The target is an SseB protein N-terminal domain-containing protein from Cellulomonadaceae: MSTDQPTGDGLEGIEIPDDLSSLTGSADPSLAVIVTQIAGAQPLAAACSIAEISADAVPTEVGAVAVLADTKGDAPQKAVSALSQLVRGVPFVLVVKSGEQLTAFRWQDGAVEEELAPGLVLGGAPEVLEDLLVGDGDLSEIDGVVASGSVSRWKAMRQLTAAARKARKK

The starting binder is an 84-residue minibinder: DHAAFFAFFNGNGLSPEQEEVVDYFLDRFLDIFDKYDDDDEKKEKLKEFFIKNRDAFKELFKDNPDAYEGFKAFLYFMFGLELN

The target's site combines a helical stretch from Arg153 to Arg168, mixing nonpolar side chains with arginines, and a patch around Ile50, Leu86 and the Arg88 loop. All structures here are modelled, so every binding effect is a prediction, not a measurement. Mutated residues are always the binder's, and their contact partners the target's. The reference is the best design so far, initially the starting binder.

## Positions 9, 23, 29 and 34

Phe9 touches target Ala164 and Arg168, Phe29 covers Met157 and Thr161, and Asp23 and Asp34 pair with arginines. After Phe9Leu, Asp23Ser, Phe29Arg and Asp34Leu, does predicted binding go down?

Yes, sharply, and no reliable pose emerges. Removing acids while adding an arginine probably suits this positive surface poorly.

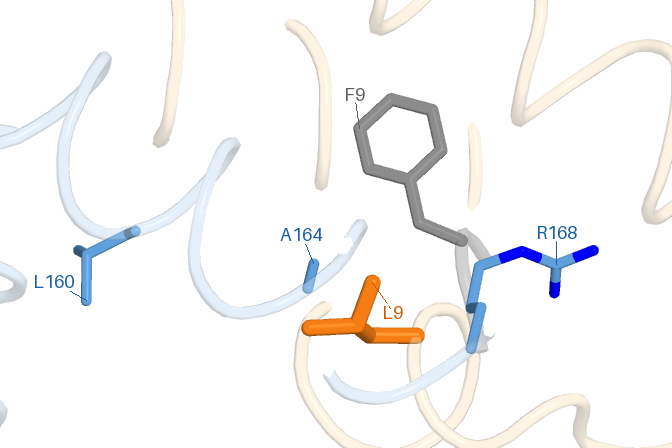
Phe9Leu overlaid on the reference pose near Leu160, Ala164 and Arg168, with the old side chain gray, the new orange and target residues blue. Each close-up shows one of several predicted models, with close polar atoms joined by dashes; the text goes by what most predictions agree on, which may be fewer bonds.

## Positions 19, 29, 70 and 77

Glu19 pairs with target Arg168, Phe29 covers Met157 and Thr161, Gly70 grazes Arg88, and Phe77 lies against Ala82, Gln85 and Leu86. Would you estimate that Glu19Ser, Phe29Ile, Gly70Ser and Phe77Ile improve, impair or maintain binding?

They likely improve it, and this becomes the reference. Ser19 hydrogen-bonds to Arg168, Ile29 keeps Thr161, Ser70 meets Arg88, and Ile77 keeps Leu86. Smaller nonpolar groups may let the helices settle closer, though no mutation is isolated.

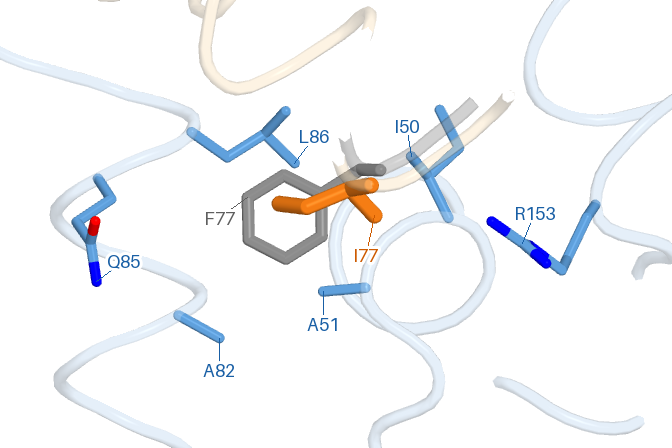
Phe77Ile near target Ala82, Gln85, Leu86 and Arg153.

## Positions 78 and 79

Met78 and Phe79 both contact target Trp154 and Met157, and Met78 also reaches Ile50. Do Met78Leu and Phe79Met weaken or strengthen the grip?

They weaken the predicted grip greatly, leaving the pose uncertain. Both replacements are nonpolar, so shape probably matters here too.

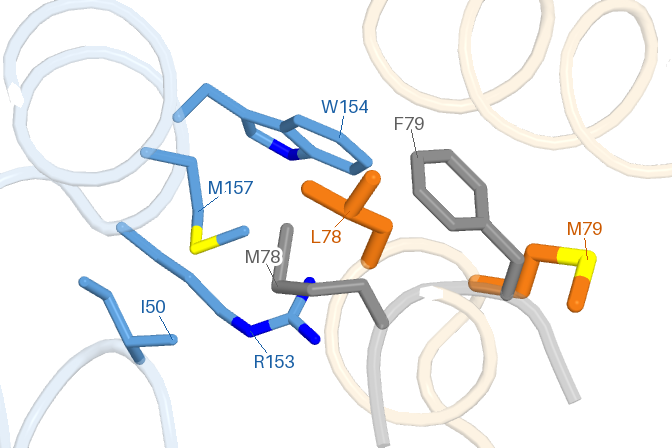
Met78Leu and Phe79Met near target Ile50, Trp154 and Met157.

## Positions 6 and 78

Phe6 rests on target Leu160, Thr161 and Ala164, and Met78 on Ile50, Trp154 and Met157. After Phe6Tyr and Met78Tyr, does predicted binding drop?

Yes, it drops, with no dependable pose. These largely nonpolar surroundings may not accommodate hydroxyls or a ring at 78.

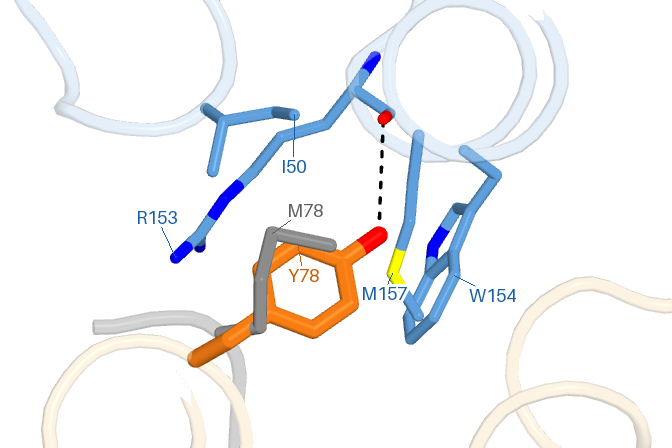
Met78Tyr near target Ile50, Trp154 and Met157.

## Positions 4 and 39

Ala4 has no steady partner, and Asp39 touches target Trp154. What is your estimate for Ala4Phe with Asp39Glu?

Binding likely improves, and both mutations are kept. Glu39 stays by Trp154, while Phe4 covers Leu86, Val87 and Leu160, partly displacing binder Phe5. The new ring plausibly buries this hydrophobic patch better.

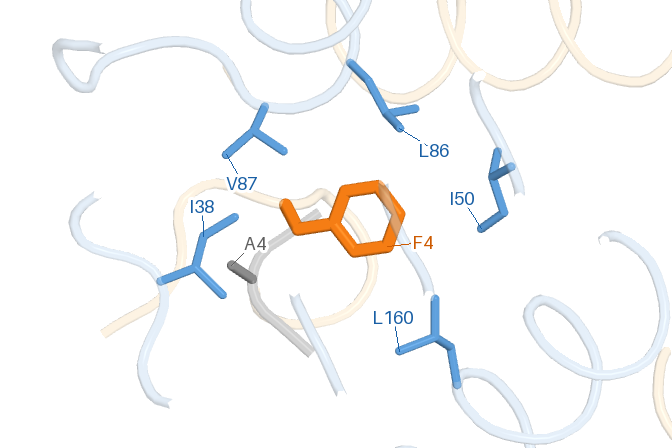
Ala4Phe near target Leu86, Val87 and Leu160.

## Positions 8 and 9

Phe8 makes no lasting target contact, and Phe9 has a backbone hydrogen bond to Arg168. Do Phe8Ala and Phe9Leu loosen or tighten the grip?

They tighten it in the prediction, giving a new reference. Leu9 keeps the bond, and binder Ala3 now meets target Arg88, but contacts hardly explain the gain. Phe9Leu seems an unlikely culprit for the first design's loss.

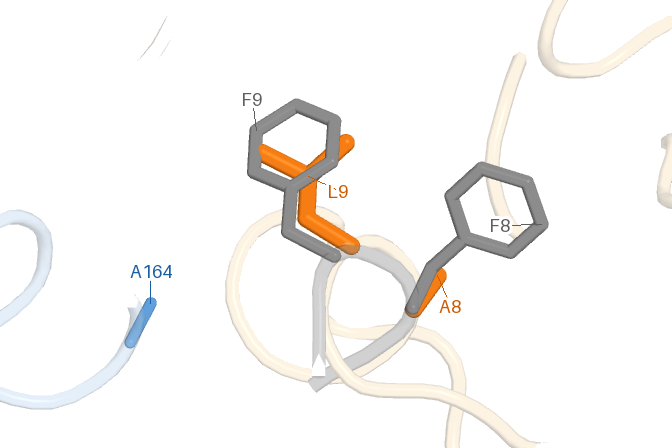
Phe9Leu and Phe8Ala with target Ala164.

## Positions 23, 26, 29 and 30

Asp23 pairs with target Arg168, while Leu26, Ile29 and Leu30 surround Thr161. After Asp23Tyr, Leu26Ala, Ile29Leu and Leu30Gln, does predicted binding fall?

Yes, steeply, and the pose is unresolved. Losing a salt bridge together with nonpolar cover probably undermines the binder's second helix.

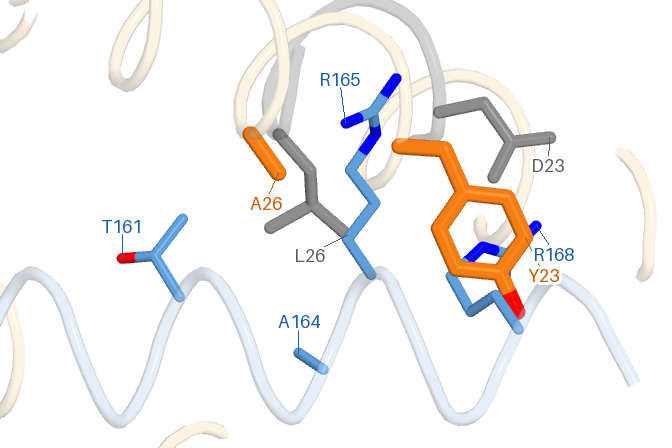
Asp23Tyr and Leu26Ala overlaid on the reference pose near target Thr161, Arg165 and Arg168.

## Positions 39 and 68

Glu39 now only brushes target Trp154, and Tyr68 has no regular partner. Would you expect Glu39Asp and Tyr68Phe to improve, impair or maintain binding?

They likely maintain it, so the reference stays. Asp39 touches Trp154, and Phe68 still lacks a partner. Either acid seems to serve, suggesting that Phe4 drove the earlier gain.

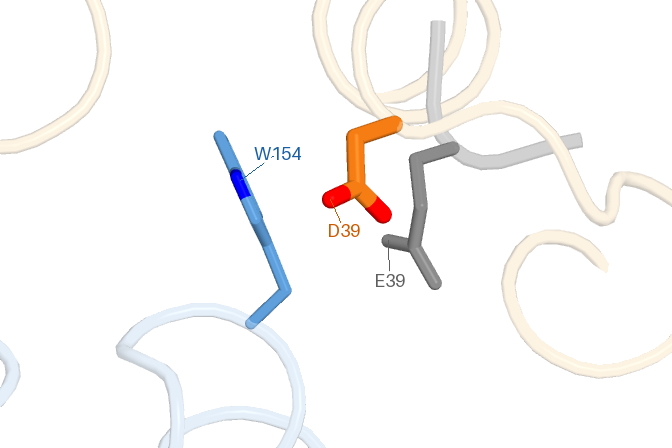
Glu39Asp beside target Trp154.

## Positions 22 and 30

Val22 leans on target Arg168, and Leu30 on Thr161, Ala162 and Arg165. Do Val22Asp and Leu30Glu weaken or strengthen the hold?

The predicted hold is far weaker, with no trustworthy pose. Acids near arginines look attractive, but these positions probably need to pack against carbon atoms, and burying charge is costly.

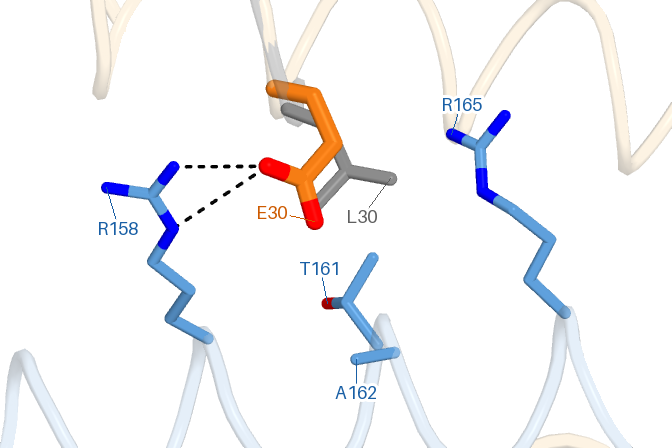
Leu30Glu near target Thr161, Ala162 and Arg165.

## Positions 3 and 30

Ala3 contacts target Arg88, including a hydrogen bond between backbones, and Leu30 sits on Thr161, Ala162 and Arg165. After Ala3Tyr and Leu30Trp, does predicted binding go down?

Yes, a long way. Tyr3 loses Arg88. Trp30 shifts to Met157 and Arg158 and hydrogen-bonds to Thr161, while binder Asp27 and Ile29 lose packing. The added bulk probably disturbs the fit.

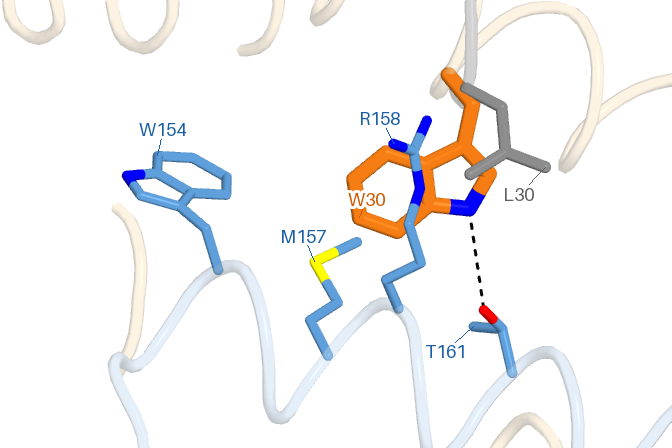
Leu30Trp near target Met157, Arg158 and Thr161, with the old binder overlaid on the new pose.

## Positions 70 and 77

Ser70 hydrogen-bonds to the backbone of target Leu86, and Ile77 touches Ile50. How do you estimate Ser70Gly and Ile77Leu affect binding?

They likely maintain it, and neither is kept. Gly70 loses the bond, while Leu77 meets Ala51 and Leu86 and retains a backbone hydrogen bond to Arg153. Either both positions are tolerant or the effects cancel.

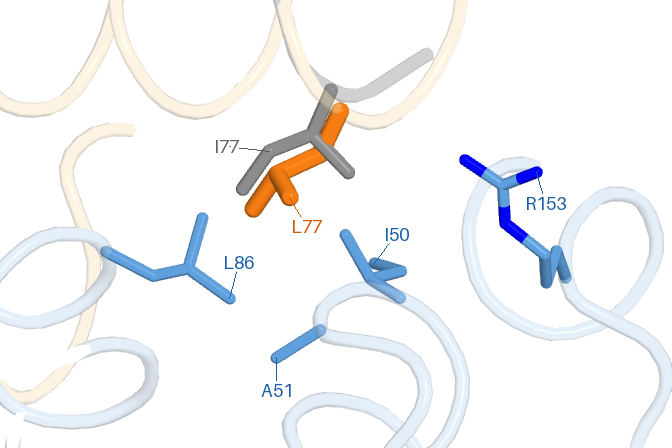
Ile77Leu near target Ile50, Ala51, Leu86 and Arg153.

## Positions 2 and 26

His2 skims the target's Arg88 loop, and Leu26 lies on Thr161, Ala164 and Arg165. Do His2Tyr and Leu26Tyr weaken or strengthen the grip?

They are predicted to weaken it. Tyr2 reaches Ile38, Pro43 and Val87, and Tyr26 adds Arg168, but binder Ala3 loses its packing on Arg88. More contact need not mean better fit, and the rings may crowd the interface.

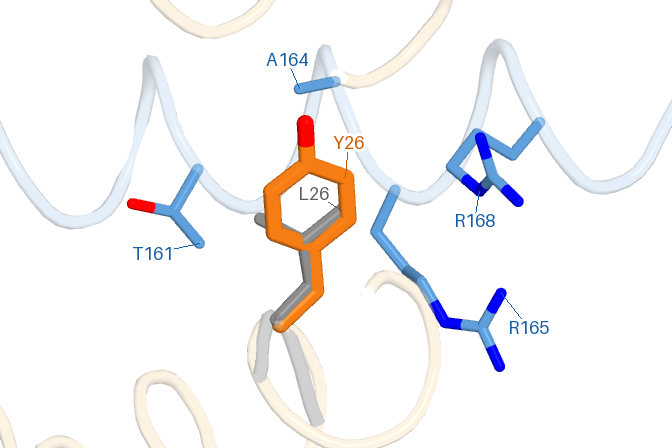
Leu26Tyr near target Thr161, Ala164, Arg165 and Arg168.

## Positions 9 and 34

Leu9 has a backbone hydrogen bond to target Arg168, and Asp34 a salt bridge to Arg158. After Leu9Lys and Asp34Leu, does predicted binding decline?

Yes, severely, and no pose is convincing. Both mutations make the binder more positive, which the target's arginines probably disfavor.

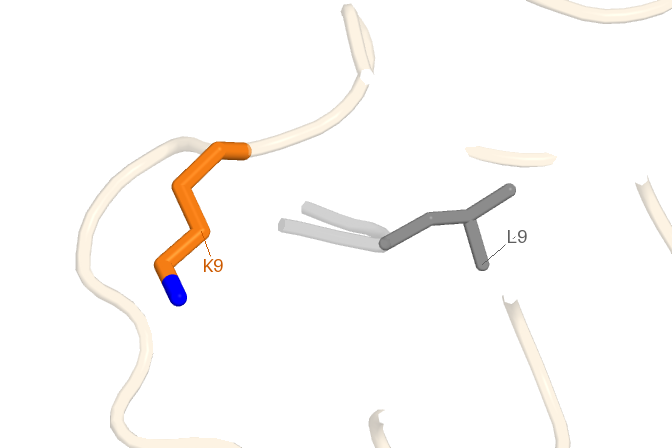
Leu9Lys overlaid on the reference pose, with no target residue close enough to draw.

## Positions 22 and 73

Val22 touches target Arg168, and Ala73 scarcely reaches Gln85. Would you estimate that Val22Ile and Ala73Tyr improve, impair or maintain binding?

They likely improve it, and both join the reference. Ile22 keeps Arg168, and Tyr73 spreads over Ala82, Gln85 and Leu86, plausibly covering surface that alanine leaves open.

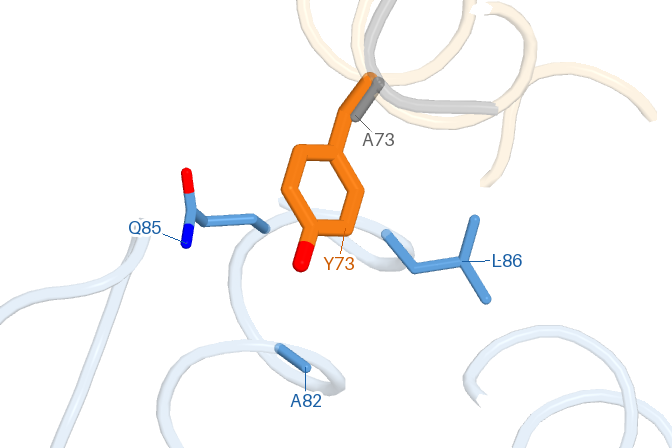
Ala73Tyr near target Ala82, Gln85 and Leu86.

## Positions 3 and 10

Ala3 packs against target Arg88 and bonds to its backbone, and Asn10 touches Arg168. Do Ala3Gly and Asn10Ala loosen or tighten the grip?

They tighten the modelled grip, and the reference moves again. Gly3 keeps the backbone bond, Ala10 meets Ala164, and binder Phe6 gains Met157. Smaller residues may allow a closer approach.

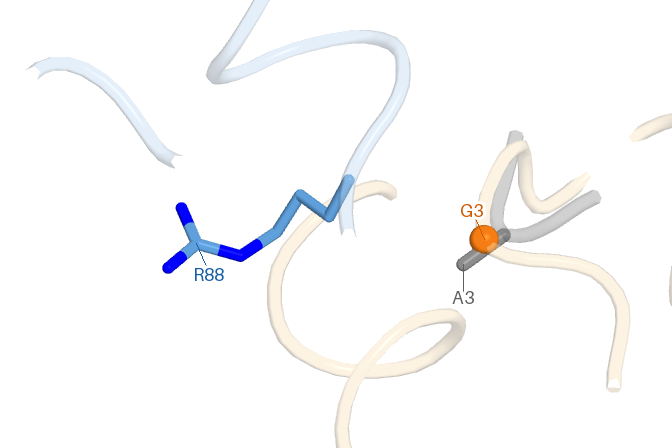
Ala3Gly beside target Arg88.

## Positions 26, 34, 43 and 74

Leu26 covers target Thr161, Ala164 and Arg165, Asp34 pairs with Arg158, Lys43 touches Trp154, and Phe74 contacts Ile50, Leu86 and Met157. After Leu26Ile, Asp34Thr, Lys43Pro and Phe74Tyr, does predicted binding go down?

Yes, greatly, without a credible pose. A lost salt bridge, a proline within a helix or a buried hydroxyl could each be responsible.

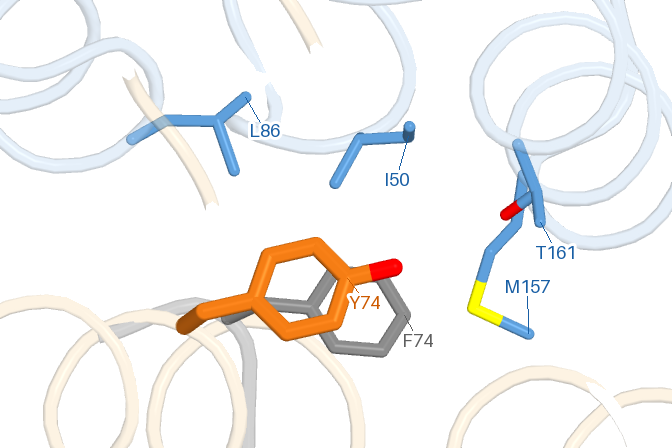
Phe74Tyr near target Ile50, Leu86 and Met157.

## What the target wants

The best design is the reference reached with Ala3Gly and Asn10Ala, predicted to bind far better than the start: DHGFFFAALAGNGLSPEQSEVIDYFLDRILDIFDKYDDEDEKKEKLKEFFIKNRDAFKELFKDNPDAYESFKYFLYIMFGLELN

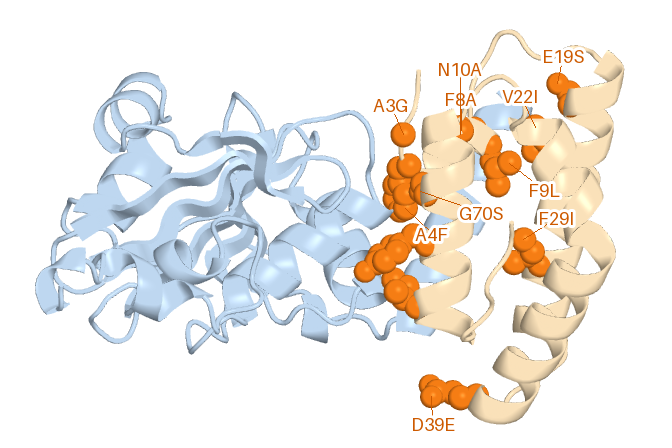
The final complex, with the target pale blue, the binder pale orange and side chains that differ from the start as orange spheres.

The predictions favor a well-fitted nonpolar core. Binder Phe4, Tyr73 and Phe74 surround target Leu86, with isoleucine or leucine nearby at 77. Binder Phe33, Leu46, Met78 and Phe79 cover target Trp154, and Phe6, Leu26, Ile29 and Leu30 enclose Thr161.

Around that core, they favor acids at binder 23, 27 and 34, facing target Arg158, Arg165 and Arg168, an aliphatic residue at 22, and small residues at 3 and 10.

They disfavor designs that remove Asp23 or Asp34, add positive charge, put acids at 22 and 30, place rings at 3, 26 or 30, or replace Met78. Since the mutations come in groups, each single-position preference remains an inference.